# Fitting a nanobody to a Bosea NIPSNAP family protein

The surface covered by this nanobody spans helices, strands and a loop of a NIPSNAP family containing protein from Bosea. It mixes hydrophobic side chains with polar and charged ones.

Target sequence: MIHQLRIYEIFERNKGAFHARFRDHAMRIMARHGFQIVAMWETASAGRTEFAYILAWPDNETRTAHWTTFLADPEWIEIKRVTSIEYGNLVGIVEDRIMTLTDYSPTGAISA

Starting nanobody: QVQLQESGGGLVQAGGSLRLSCTTSGFTSPLVVVSWFRQAPGEEREFVGAIIAADGKADYADSVKGRFTISRDNAKNTFYLQMNSLKTEDTAVYYCAAIDFKRALLSDEYDYWGQGTQVTVSS

Co-folded model of the target and the binder:
Amino acid sequence: MIHQLRIYEIFERNKGAFHARFRDHAMRIMARHGFQIVAMWETASAGRTEFAYILAWPDNETRTAHWTTFLADPEWIEIKRVTSIEYGNLVGIVEDRIMTLTDYSPTGAISA
Amino acid sequence: QVQLQESGGGLVQAGGSLRLSCTTSGFTSPLVVVSWFRQAPGEEREFVGAIIAADGKADYADSVKGRFTISRDNAKNTFYLQMNSLKTEDTAVYYCAAIDFKRALLSDEYDYWGQGTQVTVSS
Repeated sequence: MIHQLRIYEIFERNKGAFHARFRDHAMRIMARHGFQIVAMWETASAGRTEFAYILAWPDNETRTAHWTTFLADPEWIEIKRVTSIEYGNLVGIVEDRIMTLTDYSPTGAISA
Repeated sequence: QVQLQESGGGLVQAGGSLRLSCTTSGFTSPLVVVSWFRQAPGEEREFVGAIIAADGKADYADSVKGRFTISRDNAKNTFYLQMNSLKTEDTAVYYCAAIDFKRALLSDEYDYWGQGTQVTVSS
């Protein structure tokens, strides 16, 4: 079991569109491709707003395979194209970290 | 350097066929998807189809389903768009675009595009 932390820079001027795209489309399409979203957060700090989420994967091979099919999904490709035309870029810098759960972490909320 | 290079465009009669090629080079991680787009003068770029680089499965826009086929030759690092039963409305500049796995995790858009090849379908 591995976890993947994703941190997106998002922008106050269009974060409503970002959240709508993620809530109404990305989550559903990710589920279709076998993604397990643990939780999602927004935070703000001086200089930027961030959207963070954690994915759970049984192993790295599964992570790679399911990311591949998700990124190639024609519905998702079209949704990104349309929102880019209407709103511009919704996502800035992306941080991506593969993590191993510590043995003292509380059980249940993050473990698949 | 990462490069995509299209070839095979030209003039063709309606009902005819053309095969476009997209040769890829310089990628430092596995390709995830290779896509074809087209753009007619004064219009926005339109999705044509995409192929998953690893397993060769493809999908297509409704406007070209049944007429266009995407395939690949991993030995030549080349992807093909076979266009059959061409119509005058297929006239456009055709582009290939690609994303590799590492870039796909860190970007919201396709980051690599070819220069385009003109396809002109005459009646």

Every structure and effect on binding below is a computed estimate, presumably reasonable but never measured. Residues are numbered sequentially along each chain, not by an antibody scheme. All mutations are in the binder, and each design is compared with its parent sequence, the best design so far.

## Design 1: Leu105Ile and Leu106Phe

Against the parent sequence, Leu105Ile with Leu106Phe likely loses on binding. In the binder's CDR3 loop, Leu105 rests on target Trp67 and makes a backbone hydrogen bond to target Arg6, while Leu106 meets target Val94. The mutant has no reliable predicted placement. Both replacements are hydrophobic, so shape may matter here.

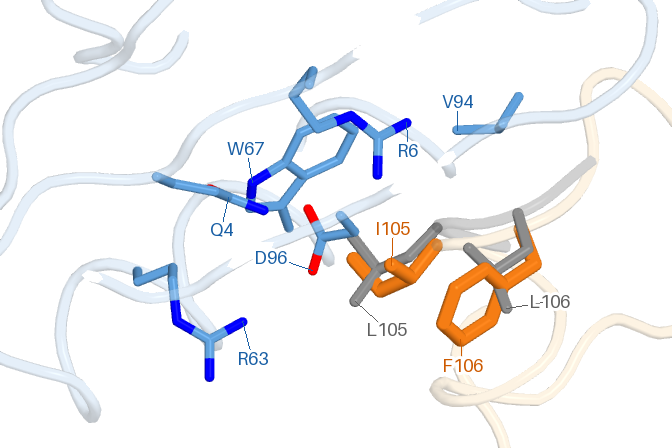
Leu105Ile and Leu106Phe, with old side chains gray, new ones orange, and target residues including Arg6, Trp67 and Val94 blue. In every panel, a dashed line is a polar contact in that particular model; some don't hold up in repeat predictions, and the text doesn't count them.

## Design 2: Asp108Tyr

The modelled interface after Asp108Tyr is less stable. Asp108 in CDR3 forms a salt bridge with target Arg21 and touches target Val91. The mutant's contacts are uncertain, but a bulky, neutral tyrosine cannot preserve the charge pairing, which may explain the loss.

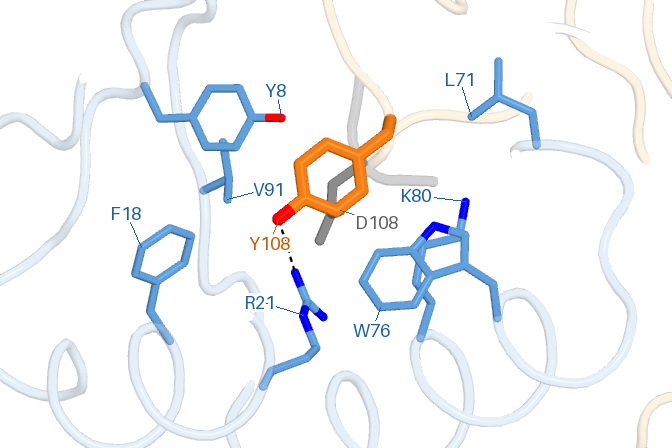
Asp108Tyr among target residues including Arg21, Lys80 and Val91.

## Design 3: Val32Tyr and Leu105Asp

For Val32Tyr with Leu105Asp, predicted binding is weaker than that of the parent sequence. Val32 in CDR1 lies against target Thr68 and Leu71. No dependable complex emerges for the mutant. Tyrosine could crowd that helix, or aspartate could bury a charge beside target Trp67.

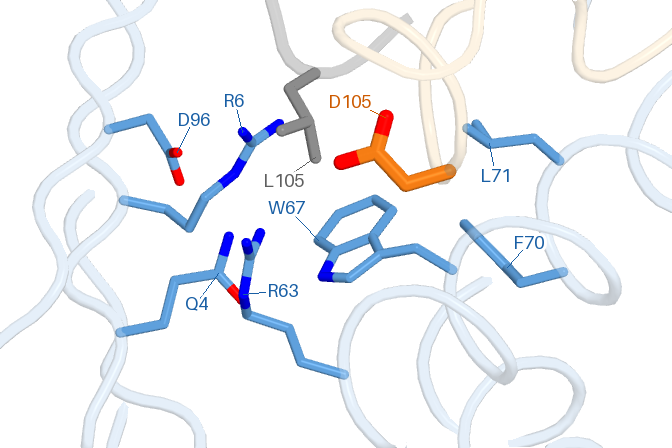
Leu105Asp, overlaid on the parent's pose, near target Arg6, Trp67 and Asp96.

## Design 4: Leu106Met and Glu109Asn

The sequence containing Leu106Met and Glu109Asn is predicted to bind more tightly. The longer, flexible Met106 keeps the contact with target Val94 and reaches Asp96 on the same strand. Binder Glu109 only grazes target Ser84 and Asn89, whereas the shorter, neutral Asn109 hydrogen bonds to Asn89. Either change could supply the gain, and both are carried forward.

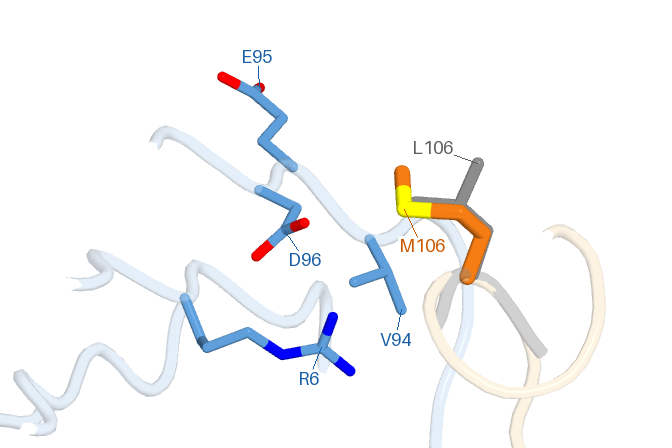
Leu106Met beside target Arg6, Val94 and Asp96.

## Design 5: Asp59Ala and Met106Phe

Asp59Ala with Met106Phe is expected to lose to the new parent sequence. Asp59 in CDR2 leans on target Pro74. Alanine offers less surface there, and phenylalanine is stiffer than methionine, but the mutant's placement is too uncertain to show which matters.

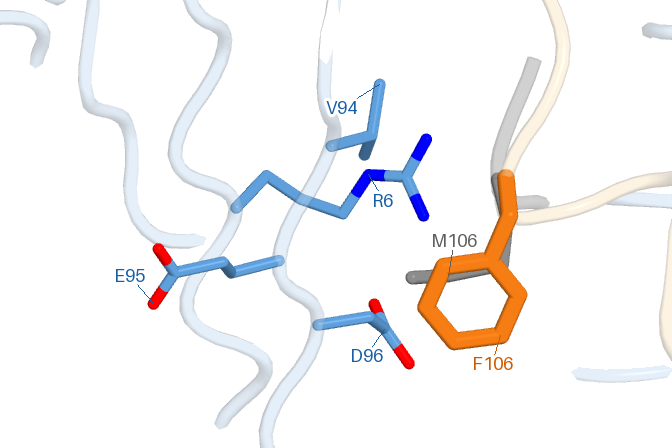
Met106Phe beside target Arg6, Val94 and Asp96.

## Design 6: Asp59Trp

After Asp59Trp, the modelled interface is far more stable. Tryptophan retains the contact with target Pro74, extends to Ile77 and hydrogen bonds to Glu78 on the same helix. Its indole seems well matched, offering a broad face to the nonpolar residues and an NH donor to a carboxylate that aspartate would tend to repel.

Elsewhere, binder Phe101 trades target Thr64 for Leu71, and binder Val33 leaves target Ala72. This design becomes the parent sequence.

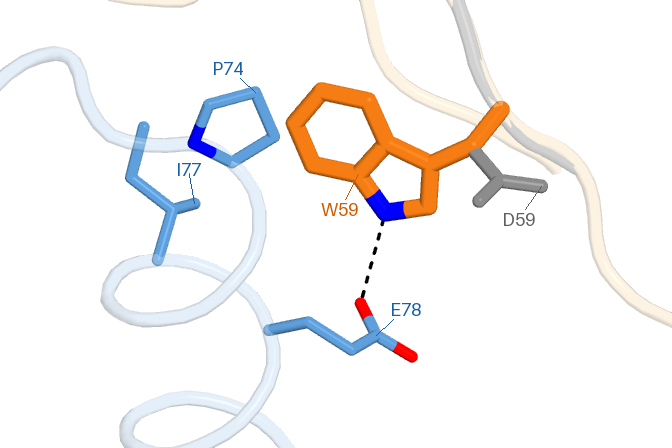
Asp59Trp with target Pro74, Ile77 and Glu78, the old binder overlaid on the new pose.

## Design 7: Val32Trp and Trp59Arg

With Val32Trp and Trp59Arg, predicted binding is far weaker. In the parent sequence, binder Val32 now touches target Ala72, where tryptophan may be too large. Arginine could in principle pair with target Glu78, but lacks the indole's broad nonpolar face. Without a trustworthy mutant structure, both explanations remain conjecture.

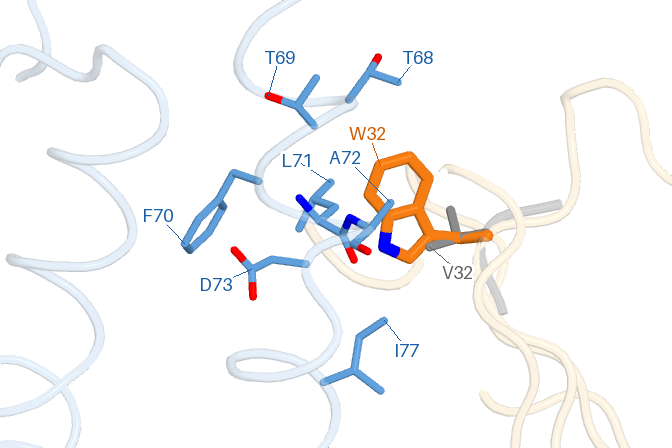
Val32Trp, overlaid on the parent's pose, near target Thr68, Leu71 and Ala72.

## Design 8: Val32Ile

The sequence containing Val32Ile is predicted to bind about as tightly as its parent. Isoleucine meets target Ala72 just as valine does, and its extra carbon finds no new partner. Valine stays.

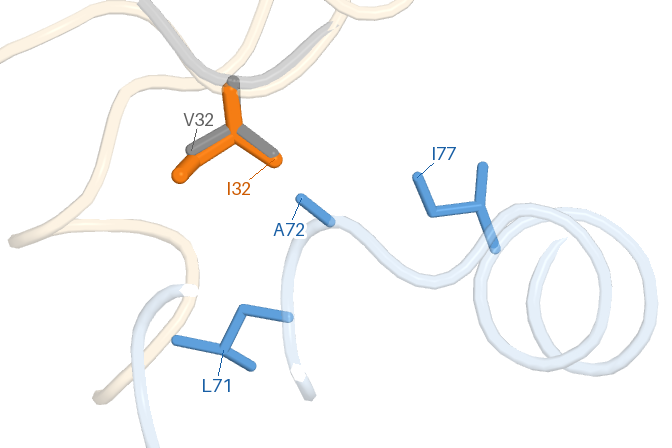
Val32Ile beside target Leu71, Ala72 and Ile77.

## Design 9: Leu105Trp and Met106Lys

Against the parent sequence, Leu105Trp with Met106Lys loses heavily on predicted binding. Binder Leu105 by now contacts both Trp67 and Leu71 of the target. The mutant cannot be placed reliably. Tryptophan may fit this space poorly, or lysine's charge may be unwelcome against target Val94, despite the acidic Asp96 nearby.

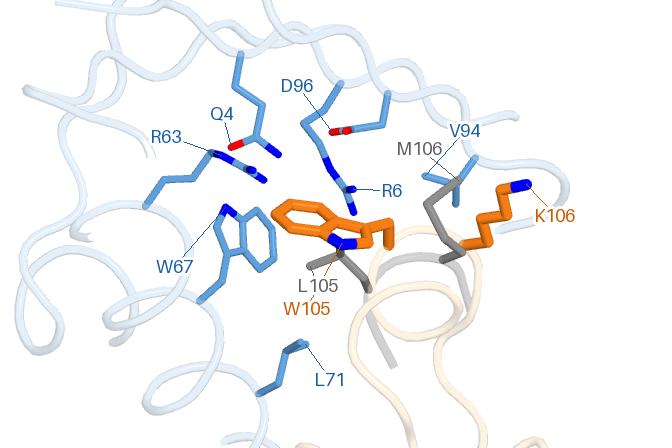
Leu105Trp and Met106Lys with target Trp67, Leu71, Val94 and Asp96.

## Design 10: Val32Leu and Trp59Tyr

The computed interface after Val32Leu and Trp59Tyr is far less stable. Leu32 meets target Thr68 and Leu71 instead of Ala72, which also loses its contact with binder Ile52. Tyr59 keeps target Pro74 but gives up Ile77 and the hydrogen bond to Glu78. An aromatic ring alone may therefore be insufficient at position 59, although Leu32 could share the blame.

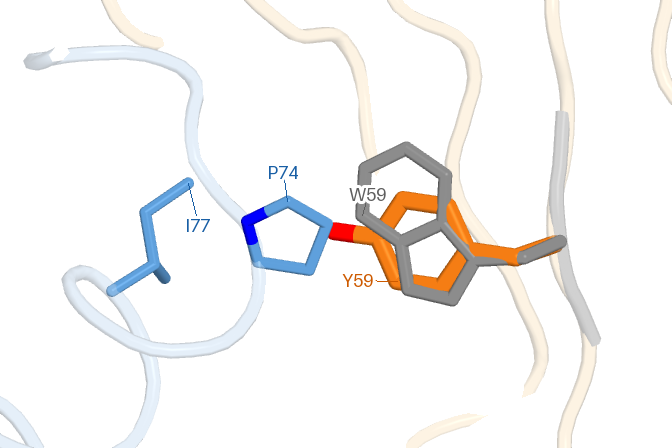
Trp59Tyr with target Pro74 and Ile77, the old binder overlaid on the new pose.

## Design 11: Ala104Leu and Asn109Val

For Ala104Leu with Asn109Val, expected binding falls far below that of the parent sequence. There, binder Ala104 touches target Leu71, and binder Asn109 hydrogen bonds to target Ser84 and Asn89. Valine's side chain cannot form such bonds, and leucine may be too bulky, though the mutant's arrangement is unresolved.

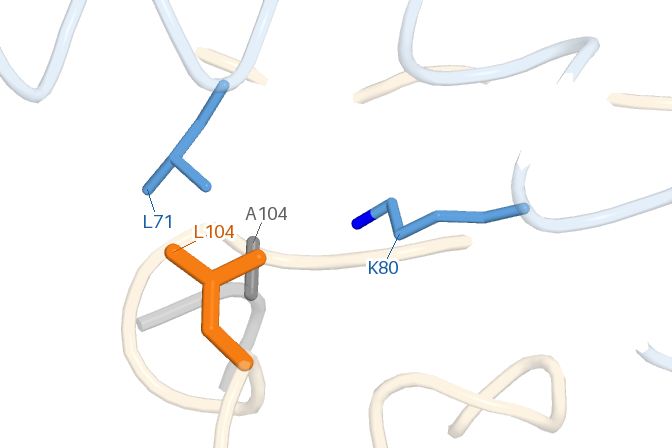
Ala104Leu, overlaid on the parent's pose, with target Leu71 and Lys80.

## Design 12: Met106Gly

The sequence containing Met106Gly is predicted to bind far more loosely. Packing against target Val94 and Asp96 gives way to glancing contact with Gly92 and Val94, and the binder shifts position. Glycine removes the side chain and frees the backbone, both of which could unseat CDR3.

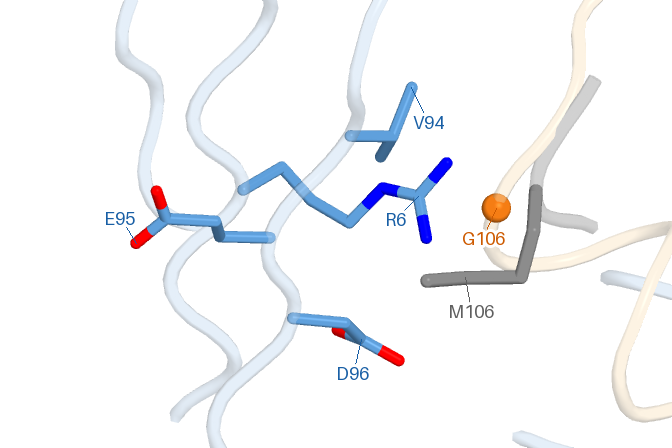
Met106Gly beside target Arg6, Val94 and Asp96.

## Design 13: Leu105Ile and Met106Phe

Leu105Ile with Met106Phe is expected to lose by a wide margin. Ile105 keeps target Trp67 and the backbone bond to Arg6, but exchanges Leu71 for Asp96. Phe106 retains methionine's partners, and binder Phe101 gains target Thr64. These modest changes do not readily explain so large a loss.

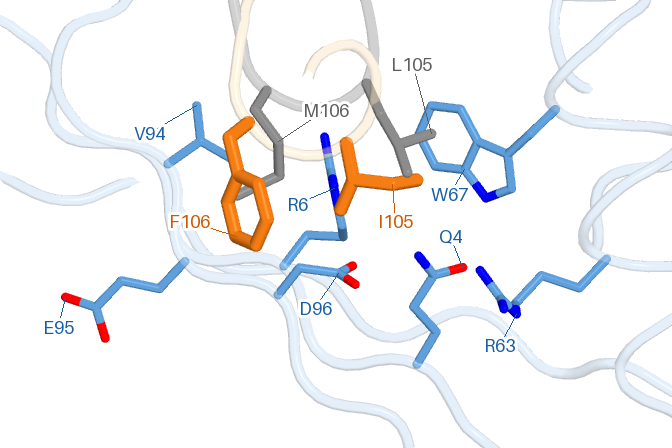
Leu105Ile and Met106Phe with target Arg6, Trp67, Val94 and Asp96.

## Design 14: Met106Leu

After Met106Leu, the modelled interface is about as stable as before. Leucine holds target Val94 but no longer reaches Asp96, so that extra contact appears dispensable here. This suggests that Glu109Asn drives the gain in design 4, although the background differs. The parent sequence keeps methionine.

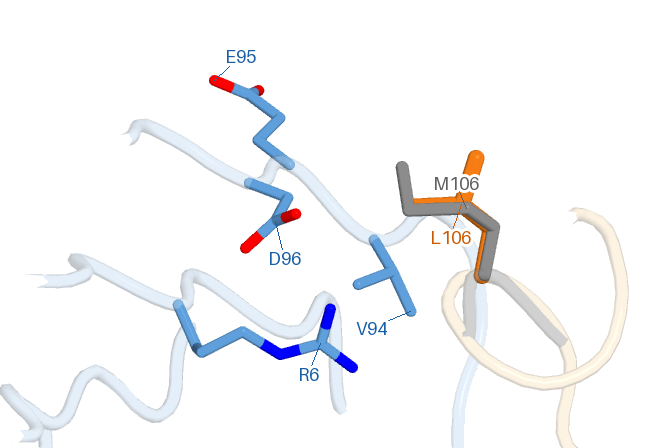
Met106Leu beside target Val94, Glu95 and Asp96.

## Design 15: Ala104Phe

The Ala104Phe mutant's predicted binding is far weaker than that of the parent sequence. No credible placement is found for it. Alanine's methyl group sits against target Leu71, probably with little room to spare, a reading that also fits the leucine in design 11.

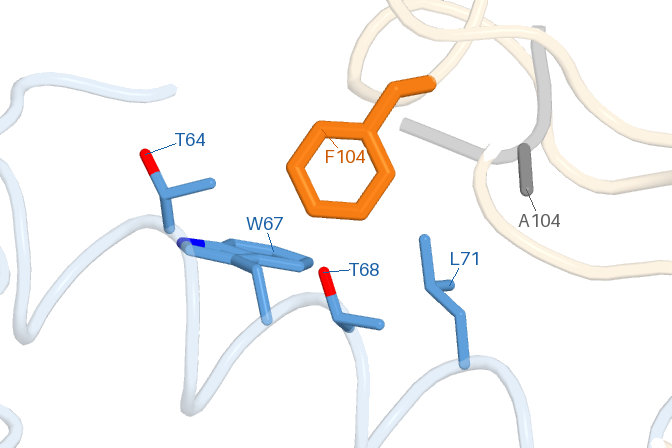
Ala104Phe with target Thr64, Trp67, Thr68 and Leu71.

## Design 16: Lys57Gln and Leu105Tyr

The sequence containing Lys57Gln and Leu105Tyr is predicted to bind more tightly. Tyr105 preserves the backbone bond to target Arg6 and the packing against Trp67 and Leu71. It also lies against target Asp96 and hydrogen bonds to Gln4, Arg63 and Asp96. A ring tipped with a hydroxyl seems to serve both the nonpolar and polar parts of this site.

In CDR2, Gln57 touches target Pro74 just as lysine does. The contacts point toward tyrosine, but neither mutation is tested alone. Both enter the parent sequence.

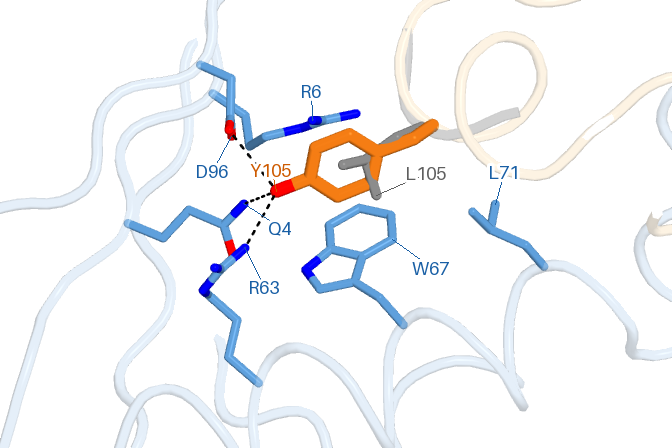
Leu105Tyr among target Gln4, Arg6, Arg63, Trp67, Leu71 and Asp96.

## Design 17: Tyr105Ile and Met106Phe

Against the parent sequence, Tyr105Ile with Met106Phe loses heavily on predicted binding. Ile105 retains only target Trp67 and the backbone bond to Arg6, while Phe106 touches target Asp96 but leaves Val94. The missing hydrogen bonds and the reduced hydrophobic packing may both contribute.

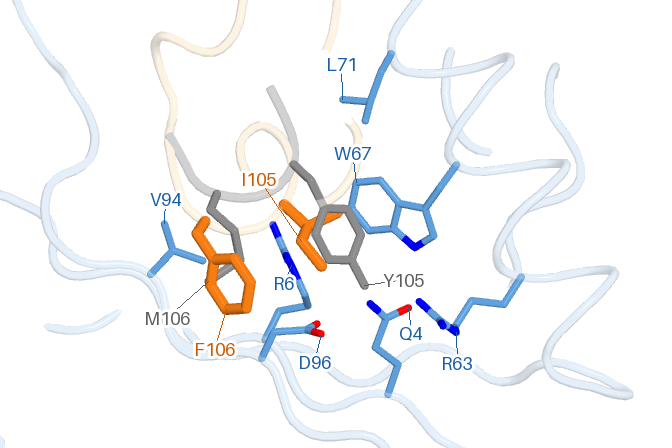
Tyr105Ile and Met106Phe with target Gln4, Arg63, Trp67, Val94 and Asp96.

## Design 18: Asp100Ser and Met106Leu

The computed interface after Asp100Ser and Met106Leu is less stable. Leu106 again loses target Asp96, and neither residue at binder position 100 makes lasting contact with the target. Since leucine is tolerated in design 14, Asp100 may help shape CDR3, or methionine may matter more beside Tyr105. The contacts cannot decide.

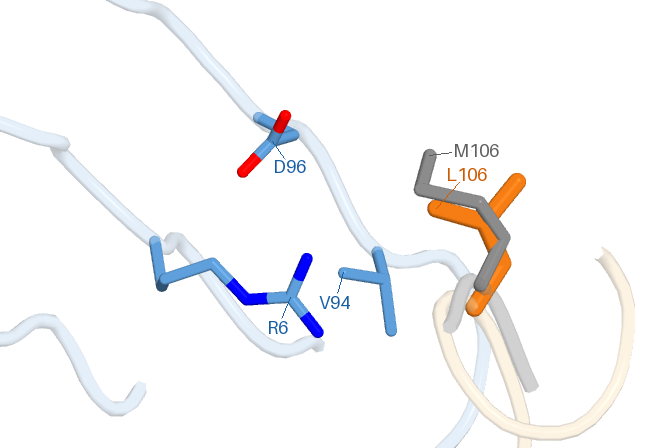
Met106Leu beside target Arg6, Val94 and Asp96.

## Design 19: Tyr105Asn and Asn109Gly

With Tyr105Asn and Asn109Gly, predicted binding is far weaker. Asn105 adds a hydrogen bond to target Arg6 and keeps Leu71, but loses Gln4, Arg63, Trp67 and Asp96. Gly109 merely brushes target Ser84 and Asn89.

Binder Phe101 also leaves target Trp67, and binder Met106 leaves target Val94 and Asp96. New hydrogen bonds from binder Asp108 to the backbone of target Leu90 and Val91, and contact between binder Tyr110 and target Arg81, apparently fail to compensate.

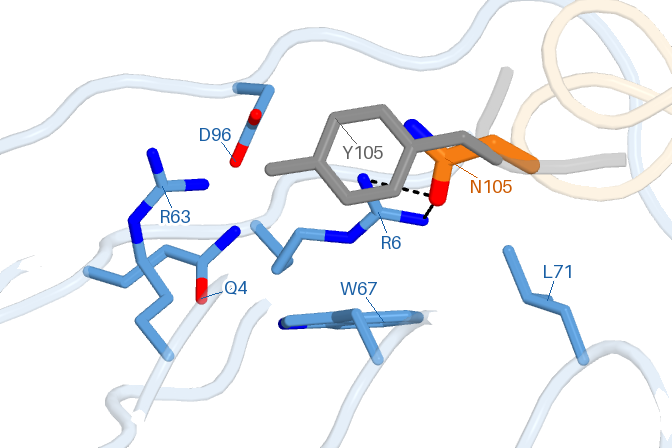
Tyr105Asn among target Gln4, Arg6, Arg63, Trp67, Leu71 and Asp96.

## What the target asks of a binder

Design 16 is the best overall, with predicted binding far better than that of the starting nanobody and a confidently modelled interface. It carries Lys57Gln, Asp59Trp, Leu105Tyr, Leu106Met and Glu109Asn.

Final sequence: QVQLQESGGGLVQAGGSLRLSCTTSGFTSPLVVVSWFRQAPGEEREFVGAIIAADGQAWYADSVKGRFTISRDNAKNTFYLQMNSLKTEDTAVYYCAAIDFKRAYMSDNYDYWGQGTQVTVSS

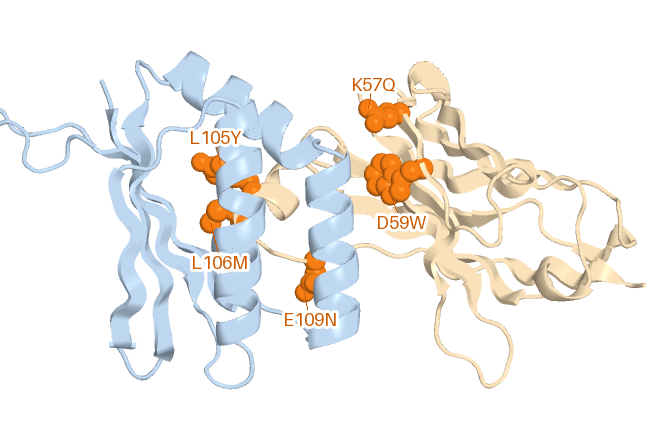
The final complex, with the target pale blue, the binder pale orange and side chains that differ from the start as orange spheres.

The predictions favor side chains that combine packing with hydrogen bonding. The clearest case is tryptophan at binder position 59, covering target Pro74 and Ile77 while bonding to Glu78. Tyrosine at 105, gained together with Gln57, appears to do similar work between target Trp67 and Leu71 and the polar Gln4, Arg63 and Asp96.

Around these anchors, the favored binder has methionine or leucine at 106 against target Val94, aspartate at 108 opposite target Arg21, and asparagine at 109 bonded to target Asn89. It keeps alanine at 104 and valine or isoleucine at 32. The predictions argue against bulk at 104, glycine at 106 and tyrosine in place of the charge at 108. They also consistently disfavor isoleucine at 105 paired with phenylalanine at 106, which suggests that hydrophobic side chains suit this surface only when their shapes fit.